Editing a nanobody against a spider metalloendopeptidase

The target is a metalloendopeptidase, a protein-cutting enzyme, from Araneoidea spiders, and the sequence may cover only one domain.

Target sequence: MALPSRVTSENEAAEKKGEDDEADEKNDAWEIRYEIDPILDFKRRHLENAMDEIEKYSRIQFLPRTTQRCYLNITKDDGCYFNSGDNCFQIISLGVGCRDFGTILHELLHVFGFEHEHNRPDRDEHLVIHWENIEEEHKIQFEKLETSKYLWNDFPIDYESIMIYDSYSFSKNDLMTIERKNGGELVRNNKLSEIDKEKLRKL

The site spans helices, strands and loops, with a mix of aromatic, polar and charged side chains. The binder is a 117-residue nanobody with three binding loops, CDR1 to CDR3. Each chain is numbered sequentially, without an antibody numbering scheme.

Starting nanobody: QVQLQESGGGLVQPGGSLRLSCAASGSISKILTMGWYRQAPGKQRELVAAISIVGSINYADSVKGRFTISRDNAKNTVYLQMNSLKPEDTAVYYCTARTLVNWQDYWGQGTQVTVSS

Predicted starting complex, target first:
């Protein structure tokens, strides 16, 4: 079972470097230079397929790092997470249980400012958070984002989003931590939804 | 690091207009949200307006219909068009920018807006 994704610091996409701005014509692509730890080589195809899926619906371009100082480091550590690091060196951890296509896609989207659906400023209009069932150290993962800082205010909540937590995420007692306000269980998704694609097109 | 430079403040009569500008320098591709807060002496700082990199906008209720926020991505600049100004709009207006790095907020030095006869 894949571990719930967590964000330990703010997300930041890799910056376009000055050298890259010298192309023959203006380049609107959002270039991400990356390295994949050799210990993850057996999952390289899954990683590349997830990158391809994001590129298909966006102006994002993933390129292997050569000499760039700023890049996305995809590595094995404990758990599933994205860490924006020092604005230049960013980390995705794909630990044990974190290496399926859907989880990889989820973590890559954090690089571009995608947030979990339950952190939406308007989430209480749509979802019920059962705080009493959440592990104490993980309650911070359920805090709402401020409307002024949230990118996607013009989009409705998306229960099909790759950024959905399932209803038992971070449960301390096997009871639901999140459910739909009109009833119904949230389940983990494994592909980009139509709204996820629409958001990517706007980047 | 992101640096923010405001301009356009000043003294204006009630009912008048001002246009504030805030230019960001540094790593502009990292700036997800830009906006304006204001603070009058002895009062709490309050949101005025914010705009995201994808064009999503949020206004404080007190300025809706009178203020318009916009963003020029080519110039990395956010603007606040302030119409139908009232004495209660008098405050120091601060430009803000938010990046994904540690969800860190950057602030300008502020520009004074005074609405008075």
């Amino acid at each position: 079972m894949a571990l719930p994704s967590r964000v330990t610091s703010e997300n930041e996409a890799a910056e376009k470097k000055g050298e890259d701005d010298e192309a023959d014509e203006k380049n609107d692509a959002w270039e991400i230079r990356y390295e994949i730890d050799p210990i993850l080589d057996f999952k390289r195809r899954h990683l590349e397929n997830a990158m391809d899926e994001i590129e298909k619906y966006s102006r994002i371009q993933f390129l292997p790092r050569t000499t760039q100082r700023c890049y996305l480091n995809i590595t094995k550590d404990d758990g599933c997470y994205f860490n924006s690091g020092d604005n230049c060196f960013q980390i995705i951890s794909l630990g044990v249980g974190c290496r399926d296509f859907g989880t990889i896609l989820h973590e890559l989207l954090h690089v571009f400012g995608f947030e979990h659906e339950h952190n939406r400023p308007d989430r209480d209009e749509h979802l019920v958070i059962h705080w009493e069932n959440i592990e104490e150290e993980h309650k911070i993962q359920f805090e709402k984002l401020e409307t002024s800082k949230y990118l996607w205010n013009d989009f409705p909540i998306d229960y099909e989003s790759i950024m959905i937590y399932d209803s038992y995420s971070f449960s301390k007692n096997d009871l639901m931590t999140i459910e739909r306000k009109n009833g119904g269980e949230l389940v983990r998704n494994n592909k980009l939804s139509e709204i996820d694609k629409e958001k990517l097109r706007k980047l | 690091q992101v640096q923010l430079q405001e301009s356009g403040g000043g003294l204006v009569q009630p009912g008048g207009s001002l246009r504030l500008s805030c230019a960001a320098s540094g790593s502009i591709s990292k700036i997800l949200t830009m906006g304006w807060y204001r603070q009058a002496p002895g009062k709490q700082r309050e949101l005025v307006a914010a705009i995201s990199i994808v064009g999503s906008i949020n206004y404080a209720d007190s300025v809706k219909g009178r203020f318009t926020i916009s963003r020029d991505n080519a110039k990395n600049t956010v603007y606040l068009q302030m119409n139908s100004l009232k004495p209660e709009d008098t405050a120091v207006y601060y430009c803000t920018a938010r990046t994904l790095v540690n969800w860190q907020d950057y602030w300008g030095q502020g520009t004074q807006v005074t609405v008075s006869s």

All structures and binding outcomes here are computed from modelled interfaces, and none is measured. Each round edits the current lead, initially the starting nanobody, and is compared with it. Residues belong to the binder unless assigned to the target.

In the first round, what do Gly55 to Asn and Trp103 to Arg do to target engagement? They probably make it much stronger. In CDR3, Trp103 rests against the target's Glu115, whereas the positively charged arginine forms a salt bridge with it and hydrogen-bonds to the target's His110 backbone. Position 55 in CDR2 only grazes the target either way, so arginine is the likelier cause, though the pose also shifts. Both edits enter the current lead.

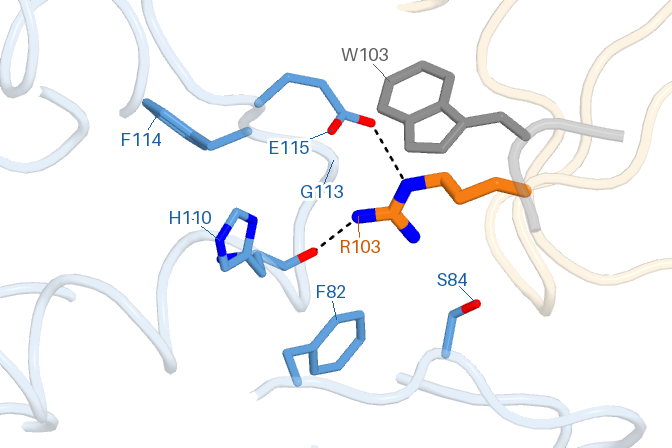
Trp103 to Arg near the target's His110 and Glu115, with the old side chain gray (overlaid on the new pose), the new one orange and target residues blue. Here and below, any dashes link polar atoms that lie close in one sampled model; a bond that most other predictions lack is treated as absent in the text.

Do Leu32 to Phe, Arg98 to Asn and Asp105 to Leu favour binding or disfavour it? The prediction disfavours it. In CDR1, Phe32 reaches beyond the target's Leu151 to its Trp30, Phe112 and Gly113, but Leu100 loses its packing on those two aromatics, perhaps crowded out. Asn98 also largely gives up arginine's contact with the target's Lys149. The edits are dropped.

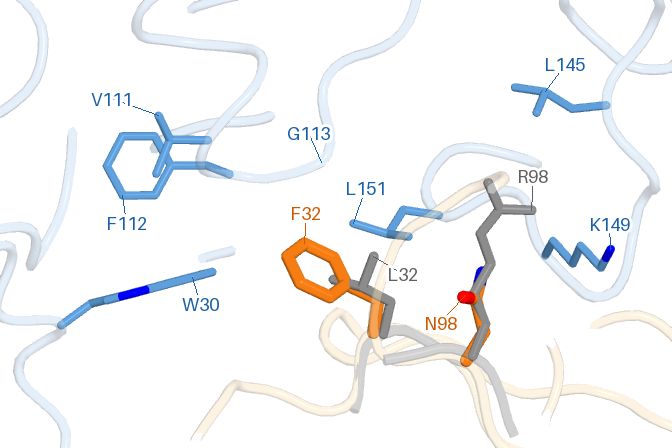
Leu32 to Phe and Arg98 to Asn, with the target's Trp30, Phe112, Lys149 and Leu151.

Do Gly26 to Lys, Ser52 to Thr and Ala97 to Ile weaken binding? No, predicted binding looks about the same. In CDR2, Thr52 still leans on the target's Leu151 but lacks serine's hydrogen bond to that backbone, which suggests the bond is dispensable or compensated. The other two edits add almost no contact, and the current lead stays.

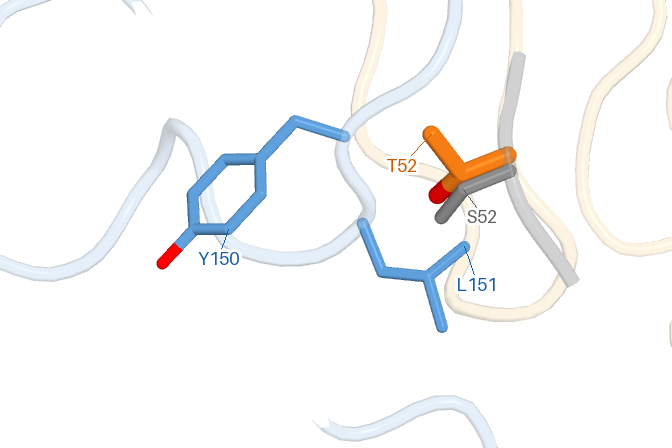
Ser52 to Thr beside the target's Tyr150 and Leu151.

What follows for engagement from Ala50 to Glu, Ser52 to Arg and Leu100 to Ile? Probably much weaker engagement. The model finds no reliable placement, so there are no new contacts to read. Ala50 and Ser52 normally sit against the target's Ser148 and Leu151, where long charged chains may not fit. None is kept.

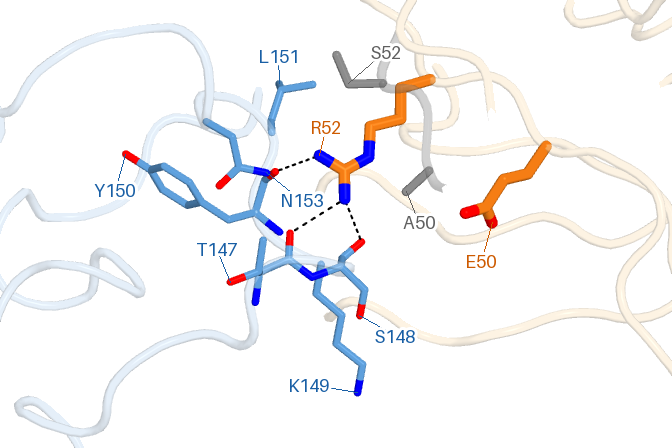
Ser52 to Arg and Ala50 to Glu, with the target's Ser148 and Leu151.

Is binding favoured or disfavoured by Leu32 to Arg, Leu100 to Val and Arg103 to Gly? It is strongly disfavoured in the model, and the pose is again uncertain. The edits put a charge where leucine meets the target's Leu151, shorten the side chain on its Trp30 and Phe112, and remove the salt bridge to its Glu115. Any of these could be responsible, and all are discarded.

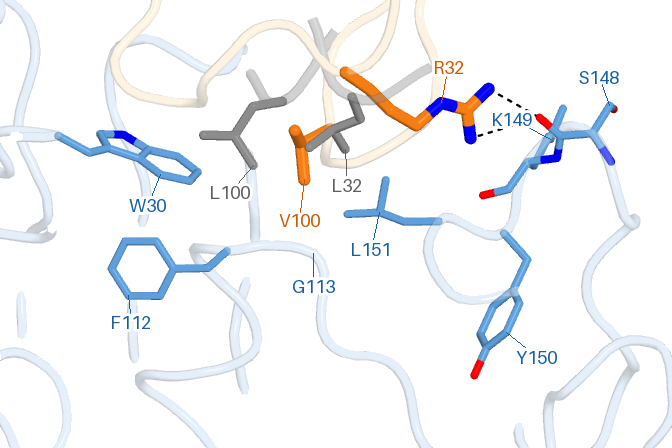
Leu100 to Val and Leu32 to Arg, with the target's Trp30, Phe112 and Leu151.

Would Ile28 to Val, Ser29 to Lys and Asn58 to Asp weaken binding? Yes, greatly, by prediction. The two CDR1 positions have little target contact before or after. Position 58 trades asparagine's hydrogen bond to the target's Asn153 for one to its Thr147, while Leu100 comes off the target's Trp30 and Phe112. That lost hydrophobic packing may explain the decline. The current lead stands.

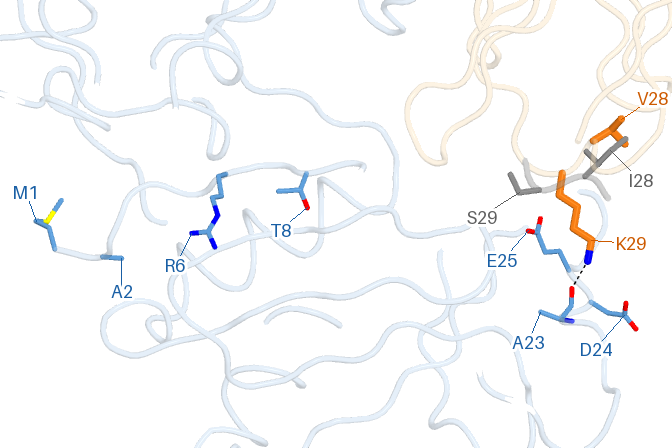
Ser29 to Lys and Ile28 to Val, with the target's Ala23, Asp24 and Glu25.

How does engagement respond to Ser29 to Ala, Leu32 to Ile and Arg103 to Gly? It is probably much weaker. Ile32 still meets the target's Leu151 and Ala29 adds little, but glycine has no side chain to replace arginine's bonds to the target's His110 and Glu115. Thr33 also loses its hold as the pose moves. Removing arginine is the main suspect, and the set is dropped.

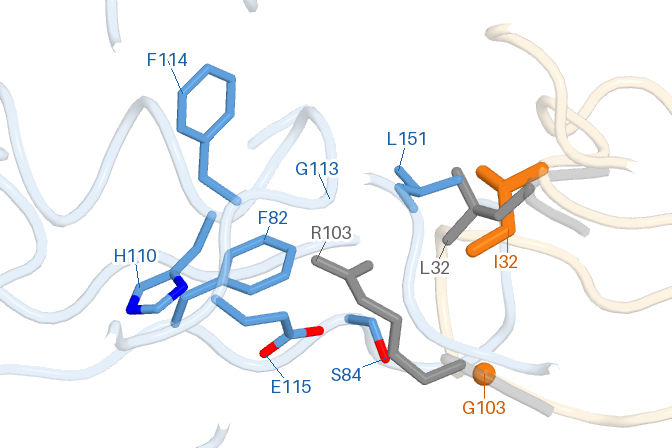
Arg103 to Gly and Leu32 to Ile, with the target's His110, Glu115 and Leu151.

Do Ser27 to Ala and Asn58 to Asp help binding or hinder it? They are predicted to hinder it. Position 27 has no lasting contact in either form. Asp58 again moves from the target's Asn153 to its Thr147, and Thr33 and Tyr37 lose contact with the target's Ser148. A negative charge may suit this spot poorly, given the nearby target Glu146 and Asp154. Neither edit is retained.

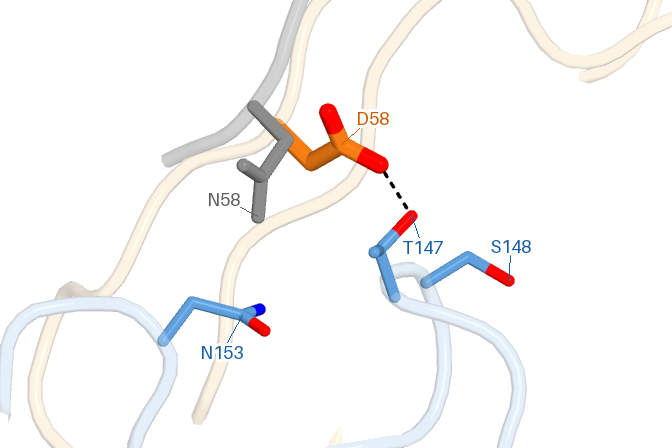
Asn58 to Asp among the target's Thr147, Ser148 and Asn153.

Is binding weakened by Ile28 to Thr and Val101 to Phe? No, it looks essentially unaffected in the model. Val101 touches the target's Asn87, whereas the broad phenylalanine ring covers its Cys70, Cys88 and Gln90. Thr28 makes only glancing contact. The shifted pose loses contacts with the target's Ser148, possibly cancelling the gain, and the current lead is unchanged.

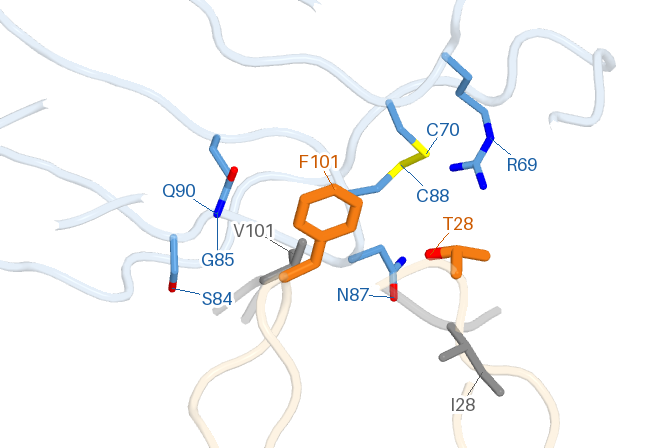
Val101 to Phe and Ile28 to Thr, with the target's Cys70, Asn87, Cys88 and Gln90.

What is the consequence of Ile28 to Leu, Lys30 to Asn and Leu100 to Val? Probably far weaker engagement. Position 28 stays clear of the target. Asn30 loses lysine's hydrogen bond to the target's Ala29 backbone and only brushes its Trp30. Val100 lies on the target's Ser84 instead of its Trp30 and Phe112. Both shorter side chains thus retreat from the tryptophan, a plausible cost, and nothing carries forward.

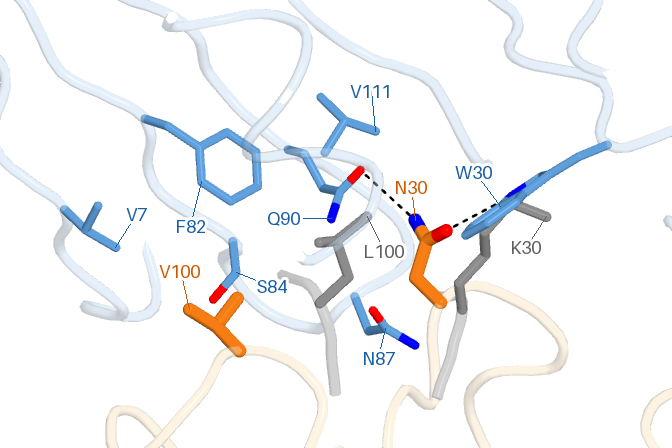
Leu100 to Val and Lys30 to Asn, the old binder overlaid on the new pose, with the target's Trp30 and Ser84.

Do Thr33 to Asn, Ile53 to Val and Val101 to Phe favour or disfavour binding? They favour it, the model suggests. Phe101 spreads over the target's Cys70, Tyr71, Cys88 and Gln90, with a backbone hydrogen bond to that Cys88. Asn33 keeps contact with the target's Lys149 but not its Ser148, and Val53 touches its Leu151 more lightly than isoleucine does. Phe101 brings no net gain alongside Thr28, so credit belongs to the combination. All three join the current lead.

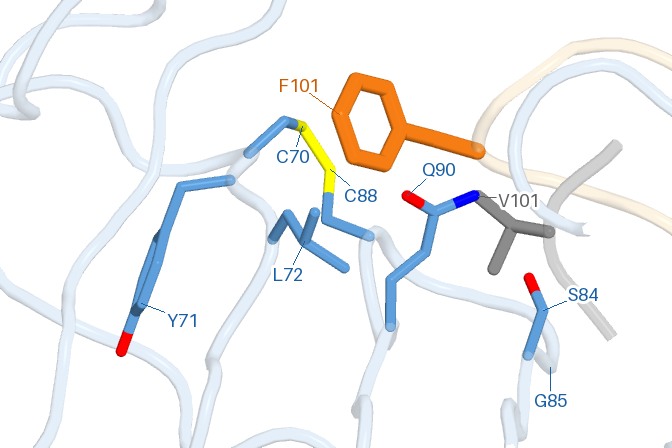
Val101 to Phe against the target's Cys70, Tyr71, Cys88 and Gln90.

Do Leu32 to Gln and Ser52 to Met weaken binding? Yes, a large loss is predicted. Polar Gln32 gives up leucine's packing on the target's Trp30 and bonds to its Lys149 backbone, while Arg98 loses its own bond there. Bulkier Met52 touches the target's Ser148 and Leu151 but loses serine's hydrogen bond. Since Thr52 is tolerated without that bond, size may matter more. Both edits are set aside.

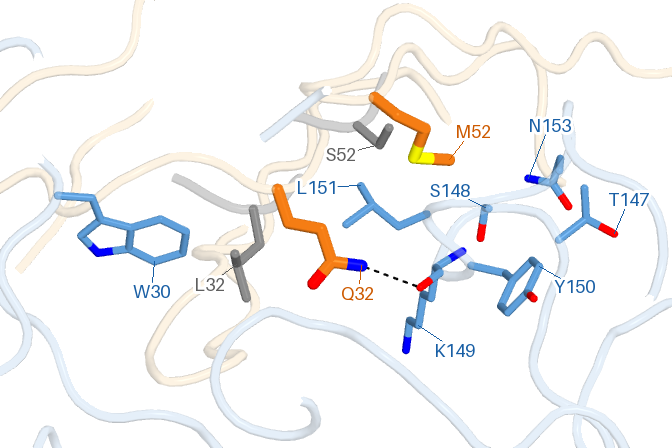
Ser52 to Met and Leu32 to Gln, with the target's Trp30, Lys149 and Leu151.

What happens to engagement with Lys30 to Pro and Asn58 to Thr? It probably strengthens. Pro30 forgoes a hydrogen bond to the target's Asp28 backbone but stays on its Trp30, and proline may stiffen CDR1. Thr58 keeps the bond that Asn58 now makes to the target's Thr147 backbone and adds packing on its Ser148. Leu100 also returns to the target's Phe112. Both edits pass into the current lead.

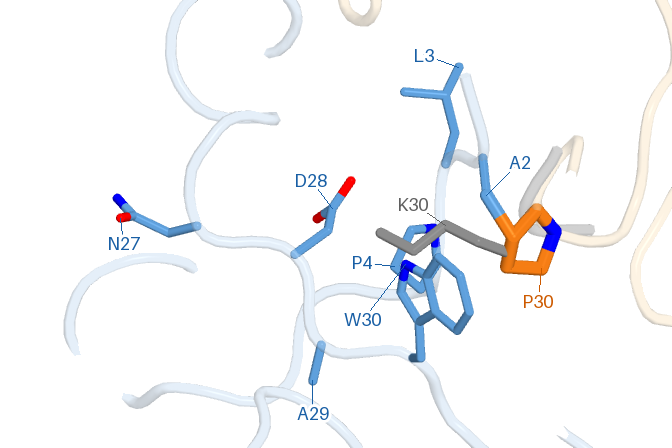
Lys30 to Pro beside the target's Asp28, Ala29 and Trp30.

Do Leu100 to Gln, Gln104 to Lys and Asp105 to Pro work for binding or against it? Strongly against it, in the prediction. Gln100 gains hydrogen bonds to the target's Trp30 and Gln90 but leaves its Phe112. Pro105 loses aspartate's salt bridge to the target's Lys149, and position 104 remains marginal. The new polar bonds apparently cannot offset those losses, so the edits are dropped.

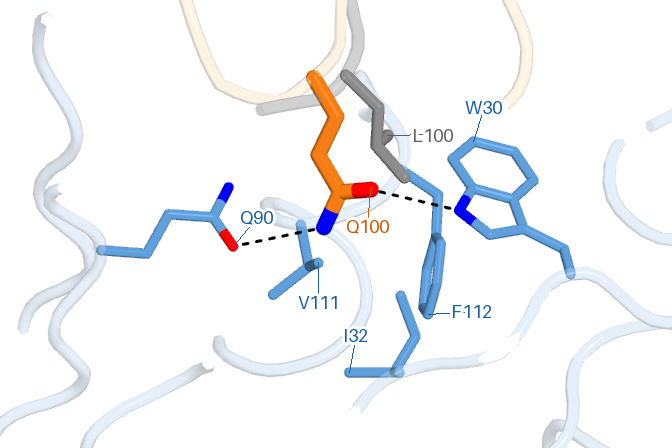
Leu100 to Gln among the target's Trp30, Gln90 and Phe112.

Would Ser56 to Arg, Thr58 to Ser and Phe101 to Tyr weaken binding? Yes, the model predicts a severe loss and yields no dependable pose. Arginine may be too long to mimic Ser56's hydrogen bonds to the target's Asn153, serine lacks threonine's methyl group, and tyrosine adds a hydroxyl near the target's Cys70 and Cys88. Their effects cannot be separated, and none is adopted.

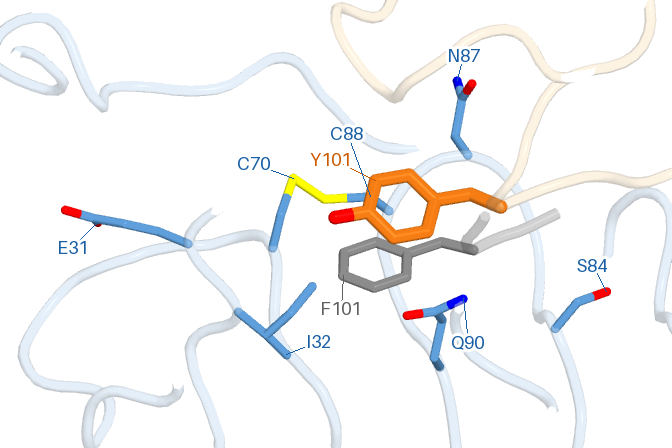
Phe101 to Tyr, with the target's Cys70, Cys88 and Gln90.

The best design overall carries Lys30 to Pro, Thr33 to Asn, Ile53 to Val, Gly55 to Asn, Asn58 to Thr, Val101 to Phe and Trp103 to Arg. It is predicted to bind far better than the start, with a confidently modelled interface.

Final nanobody: QVQLQESGGGLVQPGGSLRLSCAASGSISPILNMGWYRQAPGKQRELVAAISVVNSITYADSVKGRFTISRDNAKNTVYLQMNSLKPEDTAVYYCTARTLFNRQDYWGQGTQVTVSS

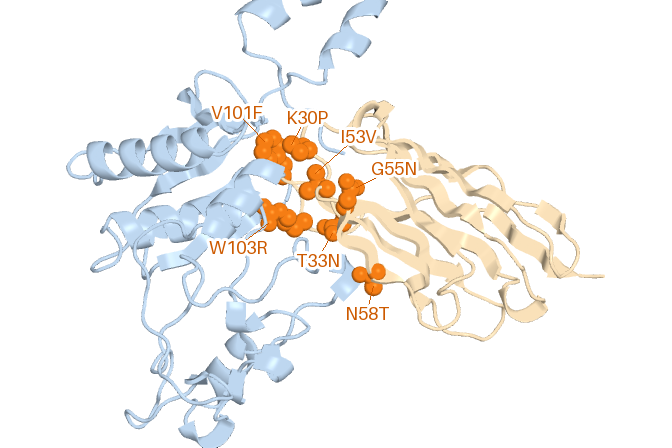
The whole final complex, with the target pale blue, the binder pale orange and side chains that differ from the start as orange spheres.

So what does this target want? The predictions favour nonpolar side chains around its Trp30, supplied by Pro30, Leu32, Val53 and Leu100, with Leu100 also reaching the target's Phe112 and Phe101 covering its Cys70 and Cys88. They favour arginine at 103, which finally packs on the target's Phe82 and bonds to its His110 and Val111 backbones, although the earlier salt bridge is absent.

Along the target's Thr147 to Asn153, they favour small, neutral residues: Ala50 for close packing, and Ser52, Ser56 and Thr58 for hydrogen bonds. Arg98 and Asp105 hold the target's Lys149 through its backbone and its charge, respectively.

The predictions argue against glycine at 103, aspartate at 58, long side chains at 52, polar ones at 32 and replacing Leu100. Each was tried only alongside other edits, so these cautions remain inferences.